Nanobody substitutions against a bacterial four helix bundle protein

The target was the four helix bundle protein from Bacteria candidate phyla.

Target sequence: MRNPLGYKVLRTYQQGEEIYDLVKRFTSTHLHLMSDSRLIGHMDDSARSIPRNIAEGYGRNNTKQYYEFLGFSFGSLLELLEDSLELEKDIKGGRRKTKDDNGALKELSIIIKLCFGEKTMLTNQMDRIEKMVWEQGLMSQNQKLAKIMEENKRKNEQFDKWLKTIVRK

Starting nanobody, numbered sequentially along the chain: QVQLVETGGGLVQAGGSLRLSCATSGFTLRRSNQGWYRQAPGKERELVASIVITGKLIYADSVKGRFTISRDNAKNTISLEMNSLKPDDTAVYYCNIYNFGRGSSDNWGQGTQVTVSS

This is the structural model for those sequences.
């Protein structure tokens, strides 16, 4: 609750917002047929969900819930990437015409590159958090109370360091 | 409607092998985490193996080198090959899909009993 807008400094969030802005511009500019309305909706919704799920997960104090929201962001990214690649293939292959195929392909190329970059960054972020979730789930059984008290102190320090790792770099 | 159905459980002697299979319908496996969990009497449910949405495979330390998780997207099945079984592997085994696409998020099968006799 203390920094509800801290997600705005995350590189995955910032690039997710850039992808969304580019997709909105692309779909409004290049997908103009009435038969495109479903594809427009799918691409815009998928793109919107990438940064939205990062922001939702960031607000969670539960590490497992944060991981799950990053998974939803990743799933939306895959959906957008699949749509973008299929659309690129269809335009290049002549199955689909636009008013400006060269412009559409140029914008799609940028969107696809950013999606691959986002995929790499989300994978790295999820891997770090996944390790934390797995260790919490495996460790639980035997010893405890003194370790819980020390861990509360270390959790505060580790959380601050982990946030700096996500924000920096 | 979405469904997960486990098969392949049963009774086996220590050192033996079993292959569990989870038939899935109504899911896009590429947009989910798939996993096998187990629960022995009096114990909490624990992760055995998982295929996460990034493609990474995760195994509990107690099963590494003995168990293999795999997925067949064409058949919509998730499998767990269990080798060198020990009495401590005795549990009800559950298939799980955590779906990051549209539809229900956390989905569990009914479970299949695996019993390893000494």
């Amino acid at each position: 609750m203390r920094n509800p807008l801290g997600y705005k400094v995350l590189r995955t969030y910032q690039q997710g917002e850039e992808i969304y802005d580019l997709v909105k511009r692309f779909t409004s500019t290049h997908l103009h047929l009435m038969s495109d309305s479903r594809l427009i909706g799918h691409m815009d919704d998928s793109a919107r969900s990438i940064p939205r799920n990062i922001a939702e997960g960031y607000g969670r104090n539960n590490t497992k819930q944060y991981y799950e929201f990053l998974g939803f962001s990743f799933g939306s990214l895959l959906e957008l990437l699949e749509d973008s690649l299929e659309l690129e293939k269809d335009i290049k292959g002549g199955r689909r015409k636009t008013k400006d195929d060269n412009g559409a392909l140029k914008e799609l190329s940028i969107i696809i590159k950013l999606c691959f970059g986002e995929k790499t960054m989300l994978t790295n972020q999820m891997d770090r958090i996944e390790k934390m979730v797995w260790e919490q789930g495996l460790m639980s059984q035997n010893q405890k109370l003194a370790k819980i008290m020390e861990e509360n102190k270390r959790k505060n320090e580790q959380f601050d360091k982990w946030l700096k790792t996500i924000v920096r770099k | 409607q979405v469904q997960l159905v486990e098969t392949g459980g049963g009774l086996v002697q220590a050192g033996g092998s079993l292959r569990l299979s989870c038939a899935t319908s109504g899911f896009t496996l590429r947009r989910s985490n798939q996993g096998w969990y187990r629960q022995a009497p009096g114990k909490e449910r624990e992760l055995v193996a998982s295929i996460v949405i990034t493609g990474k495979l995760i195994y509990a330390d107690s099963v590494k080198g003995r168990f293999t998780i795999s997925r067949d997207n064409a058949k919509n099945t998730i499998s767990l090959e269990m080798n060198s079984l020990k009495p401590d592997d005795t549990a009800v085994y559950y298939c799980n899909i955590y779906n990051f696409g549209r539809g229900s998020s956390d989905n569990w099968g009914q479970g299949t009993q695996v019993t390893v006799s000494s």

All structures and effects were computed predictions, and none was checked by experiment.

Ile53→Leu, in the binder's CDR2, gave a large predicted loss. Ile53 had rested against target Phe74, Leu78 and Met126, whereas the leucine candidate could not be placed reliably. Leucine is about as large and hydrophobic, so the patch probably favored isoleucine's branched shape close to the backbone. The starting design remained the incumbent.

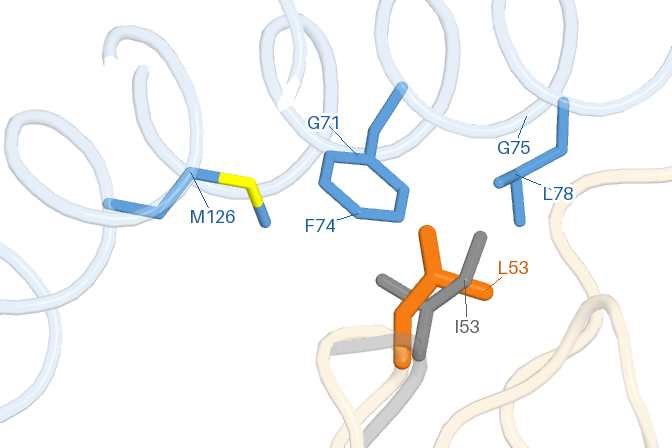
Ile53→Leu near target Phe74, Leu78 and Met126, with the old side chain gray, the new one orange and target residues blue. The close-ups each come from a single predicted structure, whose polar contacts are dashed; the text goes by what most predictions agree on, which may be fewer bonds.

Ser105→Asp in CDR3 was predicted to be harmful. Serine's faint contact with target Phe72 disappeared and the binder shifted. An added carboxylate may have been unwelcome near this glutamate-rich surface.

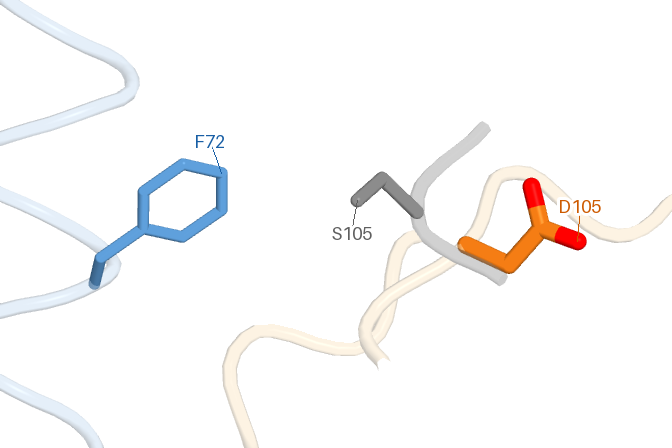
Ser105→Asp beside target Phe72.

With Asn33→Ile in CDR1, computed binding went down sharply. Asn33 had hydrogen-bonded to target Tyr67, which an isoleucine side chain cannot do, and no dependable binding arrangement emerged.

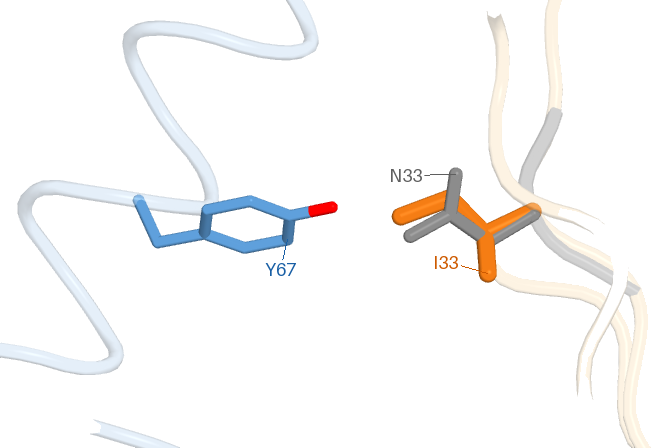
Asn33→Ile near target Tyr67, with the variant overlaid on the earlier pose.

Asn33→Ala had a negative predicted effect, though less severe. Alanine made no lasting target contact and the binder moved. Both replacements removed the hydrogen-bonding amide, suggesting that the link to target Tyr67 mattered and that isoleucine's bulk added a further cost.

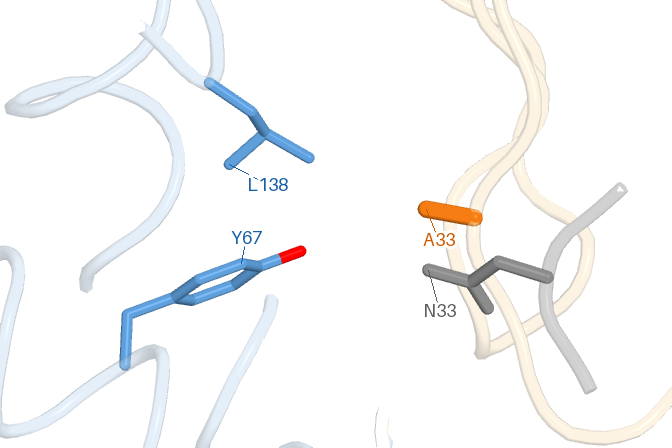
Asn33→Ala with target Tyr67 and Leu138.

Ser105→Trp was predicted to be harmless but no help. Tryptophan lay against target Phe72, which serine had only grazed, so this CDR3 position apparently had room for a large ring without profiting from it. The incumbent stayed.

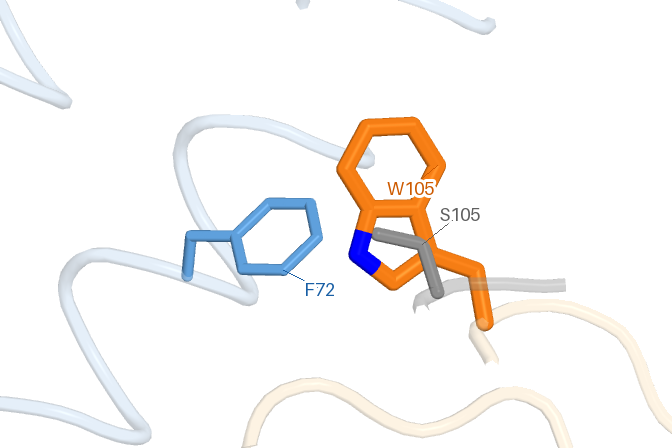
Ser105→Trp beside target Phe72.

Arg31→Leu in CDR1 brought a predicted gain. Arginine had lain along target Glu79 and formed a salt bridge with Glu82. Leucine gave up that bridge and settled against target Gly75, Leu78 and Glu79. Glycine leaves a shallow hollow on a helix, and covering it and the neighboring leucine with a nonpolar group plausibly outweighed the ion pair. This candidate became the incumbent.

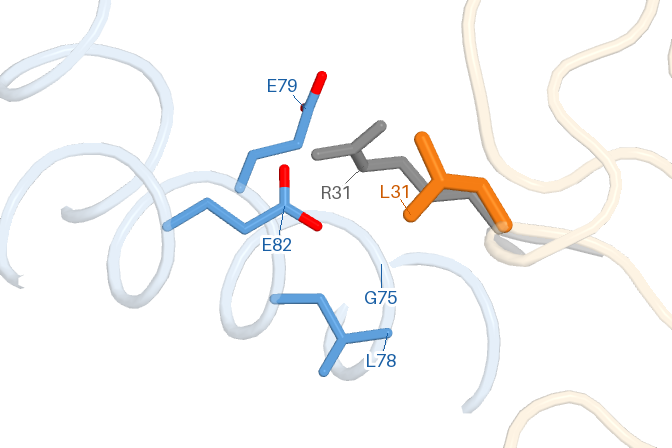
Arg31→Leu with target Gly75, Leu78, Glu79 and Glu82.

For Ile58→Leu/Phe100→Trp/Ser105→Gly, the predicted effect was strongly negative. In the incumbent, CDR2's Ile58 met target Glu130 and Trp134, CDR3's Phe100 covered target Glu68, Gly71 and Phe72, and binder Ser105 brushed that same Phe72. The candidate's placement was uncertain. Tryptophan may have been too large for the space over target Gly71, but the substitutions could not be judged separately.

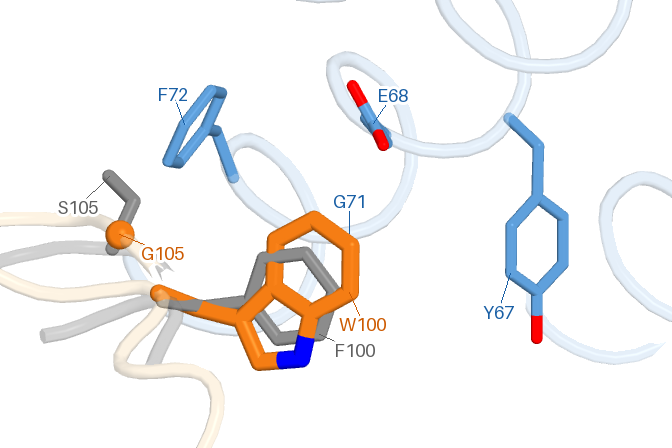
Phe100→Trp/Ser105→Gly with target Tyr67, Glu68, Gly71 and Phe72.

Ser104→Gly in CDR3 sent computed binding down. Serine had no persistent target partner, and glycine only skimmed target Phe72. The binder shifted and its Tyr98 lost a hydrogen bond to target Glu68, a possible indirect cost of a more flexible loop.

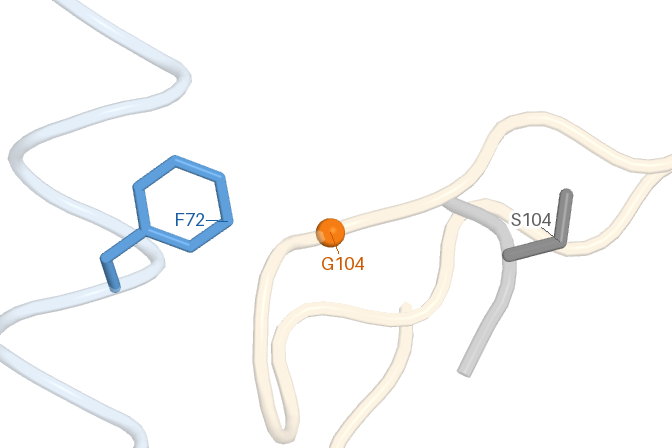
Ser104→Gly near target Phe72, with the old binder overlaid on the new pose.

Val52→Ile/Ile53→Thr/Phe100→Gly produced a large predicted loss. Binder Val52 had lightly touched target Tyr67 and Glu130, while Ile53 sat on target Phe74 and Leu78. No convincing complex formed in the prediction. Making binder position 53 polar and deleting the ring at 100 likely weakened two nonpolar contacts at once.

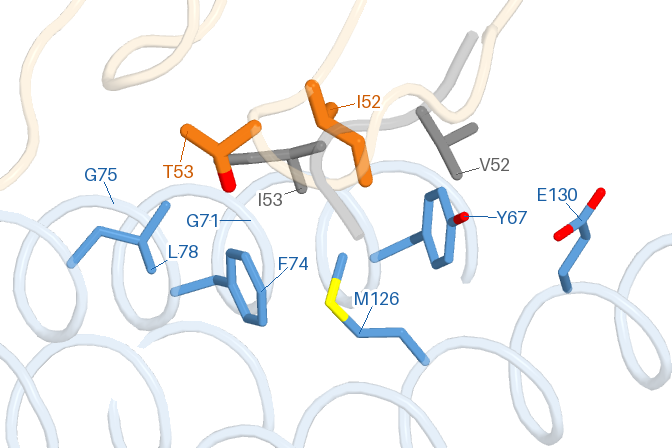
Val52→Ile/Ile53→Thr with target Tyr67, Phe74, Leu78 and Glu130.

Asn33→Leu/Ile58→Tyr/Ser105→Trp was predicted to be very harmful. The candidate had no trustworthy pose from which to read contacts. Trp105 had been tolerated alone in the starting design, so suspicion fell on removing the hydrogen bond to target Tyr67, or on placing a ring beside target Glu130 and Trp134.

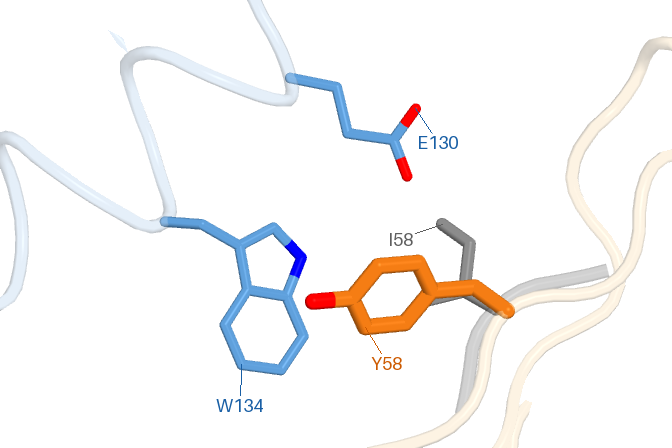
Ile58→Tyr near target Glu130 and Trp134, with the variant overlaid on the earlier pose.

With Ile53→Thr alone, computed binding fell steeply. The binder again could not be positioned with confidence. Threonine keeps isoleucine's branching but is smaller and polar. Together with the leucine result, this suggested that target Phe74 and Leu78 required both the shape and the hydrophobic bulk of isoleucine.

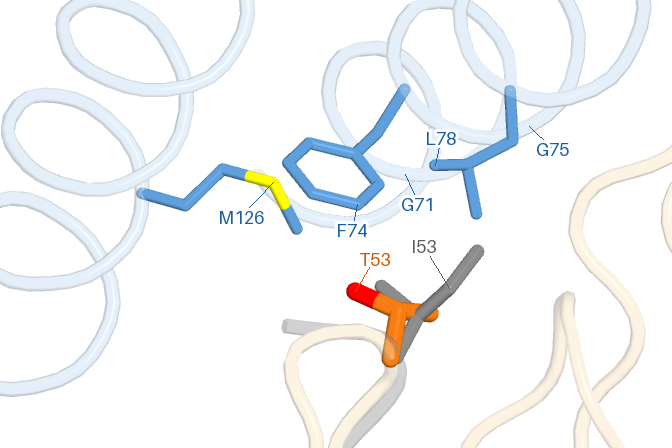
Ile53→Thr near target Phe74, Leu78 and Met126, with the variant overlaid on the earlier pose.

Leu31→Ser had a strongly negative predicted effect. Contacts with target Gly75, Leu78 and Glu79 vanished and the binder moved. Serine was probably too short to reach a surface that both arginine and leucine had touched.

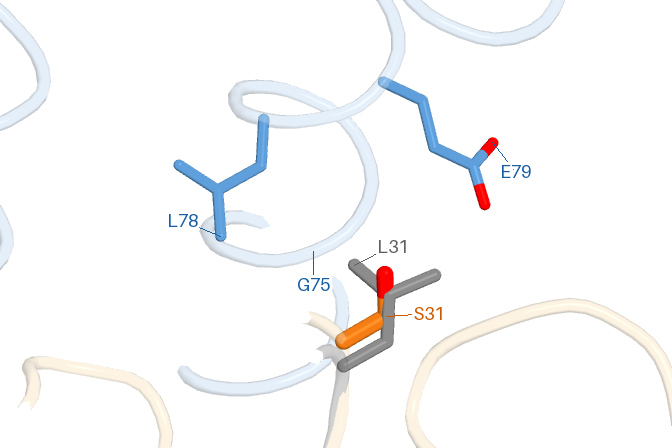
Leu31→Ser with target Gly75, Leu78 and Glu79.

Arg30→Lys in CDR1 left computed binding essentially unchanged. In the incumbent, Arg30 formed a salt bridge with target Glu82, and lysine kept it despite a shift in pose. Either positive side chain seemed adequate, and arginine was retained.

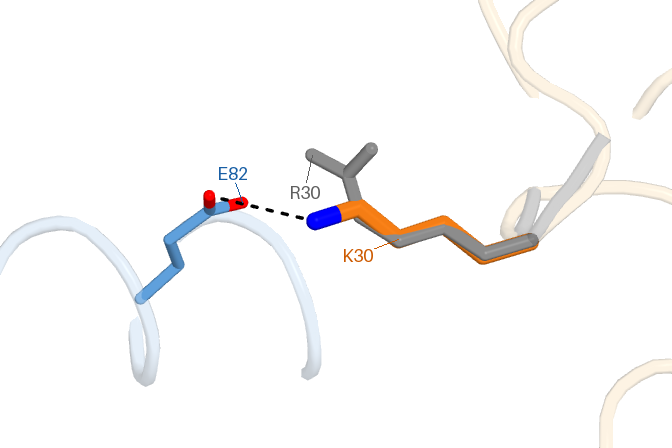
Arg30→Lys beside target Glu82.

Arg30→Asp/Asn33→Leu/Tyr98→Arg led to a large predicted loss. The original residues had, respectively, paired with target Glu82, hydrogen-bonded to target Tyr67, and bonded to target Glu68 while lying against it and Phe72. The new arrangement was unresolved. Charge reversal at binder position 30 and loss of the amide at 33 were plausible causes, leaving the effect of Arg98 unknown.

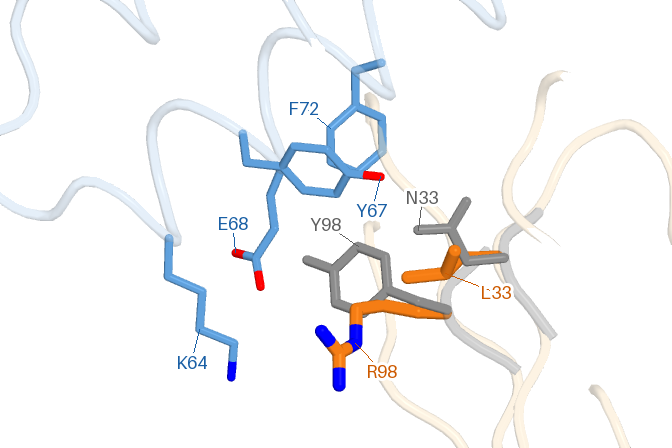
Asn33→Leu/Tyr98→Arg near target Lys64, Tyr67, Glu68 and Phe72, with the variant overlaid on the earlier pose.

Val52→Thr/Ile58→Arg/Tyr98→Arg was predicted to be helpful. Binder Arg58 formed a salt bridge with target Glu130 and preserved the contact with Trp134. Binder Arg98 replaced tyrosine's hydrogen bond to target Glu68 with a salt bridge and still leaned on Phe72. Thr52, like valine, only grazed target Tyr67 and Glu130. As the pose shifted, binder Thr54 gained a hydrogen bond to target Asp127, and binder Lys56 lost its bridge to target Glu130. Arginine may have suited both sites because it can pair with an acid while lying against an aromatic neighbor, though no single substitution could be credited. All three joined Leu31 in the new incumbent.

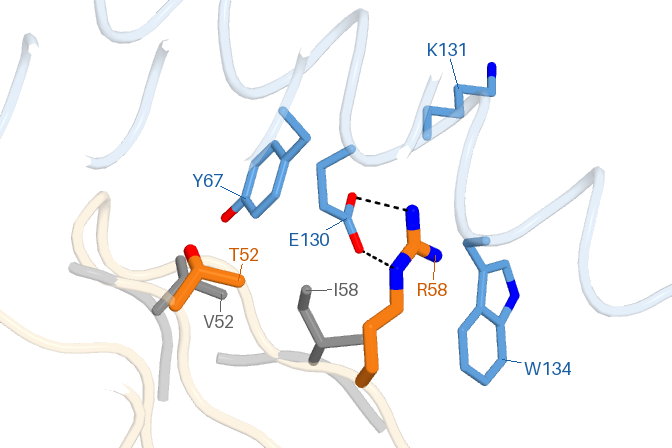
Val52→Thr/Ile58→Arg with target Tyr67, Glu130, Lys131 and Trp134.

Ser104→Gly, tried on this incumbent, had a positive predicted effect and was carried forward. As before, a serine with no stable target contact became a glycine that just reached target Phe72, which hardly explained the gain. The Tyr98 hydrogen bond lost earlier was no longer at stake, so the binder's loop may have accommodated glycine better with Arg98 present.

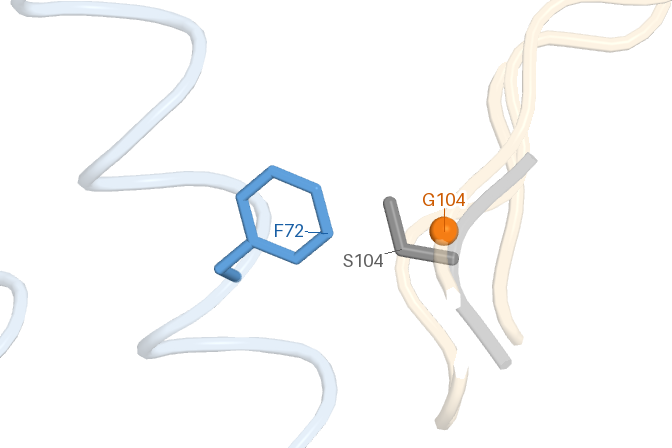
Ser104→Gly beside target Phe72.

With Arg58→Tyr/Tyr59→Arg/Phe100→Tyr, computed binding dropped a long way. Binder Tyr58 still touched target Glu130 but lacked the salt bridge and the Trp134 contact, and Arg59 lost tyrosine's slight touch on that tryptophan. Binder Tyr100 kept phenylalanine's contacts and added a hydrogen bond to target Glu68, while binder Arg102 gained a backbone hydrogen bond to target Glu79. The losses around position 58 probably outweighed these additions, though none of the changes was isolated. The incumbent stayed.

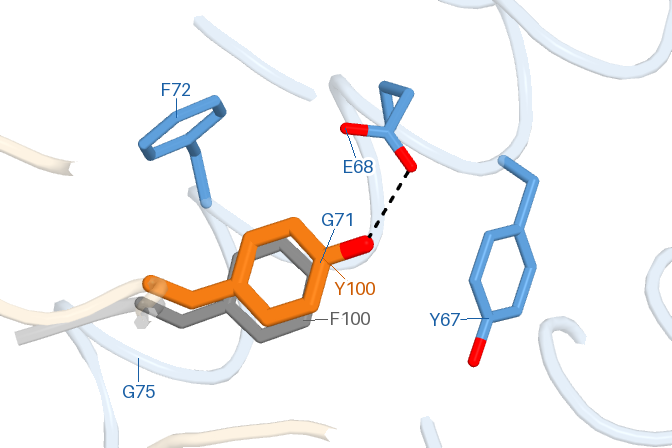
Phe100→Tyr near target Glu68, Gly71 and Phe72, with the old binder overlaid on the new pose.

The best design carried Arg31→Leu/Val52→Thr/Ile58→Arg/Tyr98→Arg/Ser104→Gly, with a confidently modelled interface and a large predicted gain over the start.

Final sequence: QVQLVETGGGLVQAGGSLRLSCATSGFTLRLSNQGWYRQAPGKERELVASITITGKLRYADSVKGRFTISRDNAKNTISLEMNSLKPDDTAVYYCNIRNFGRGGSDNWGQGTQVTVSS

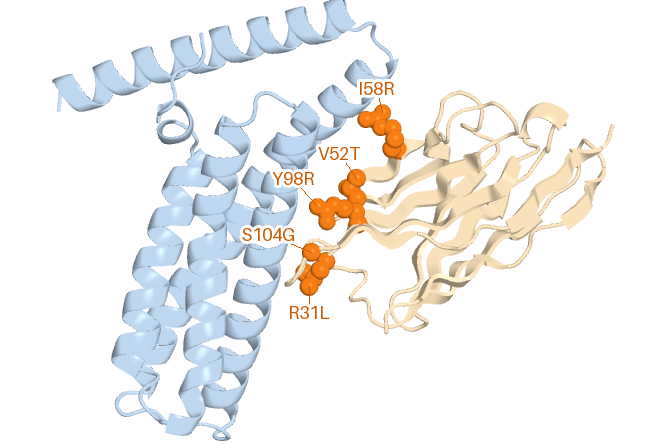
The whole final complex, with the target pale blue, the binder pale orange and side chains that differ from the start as orange spheres.

The predictions favored a binder with a closely fitted nonpolar center: Leu31 against target Leu78 and Glu79, Ile53 on target Phe74 and Leu78, and Phe100 over target Glu68, Gly71 and Phe72. Around it they favored positive side chains facing the target's acids, with arginine or lysine at binder position 30 for Glu82, arginine at 58 for Glu130 and nearby Trp134, and arginine at 98 for Glu68 and nearby Phe72. Binder Asn33, Thr54 and Arg102 supplied hydrogen bonds to target Tyr67, Asp127 and His42, respectively, and framework Leu47 also met target Trp134.

The predictions disfavored leucine or threonine at binder position 53, nonpolar replacements for Asn33, serine at 31 and aspartate at 105. Every candidate that replaced Phe100 also fared badly, although always with other substitutions present. Glycine at 104 was favored only once Thr52, Arg58 and Arg98 were in place.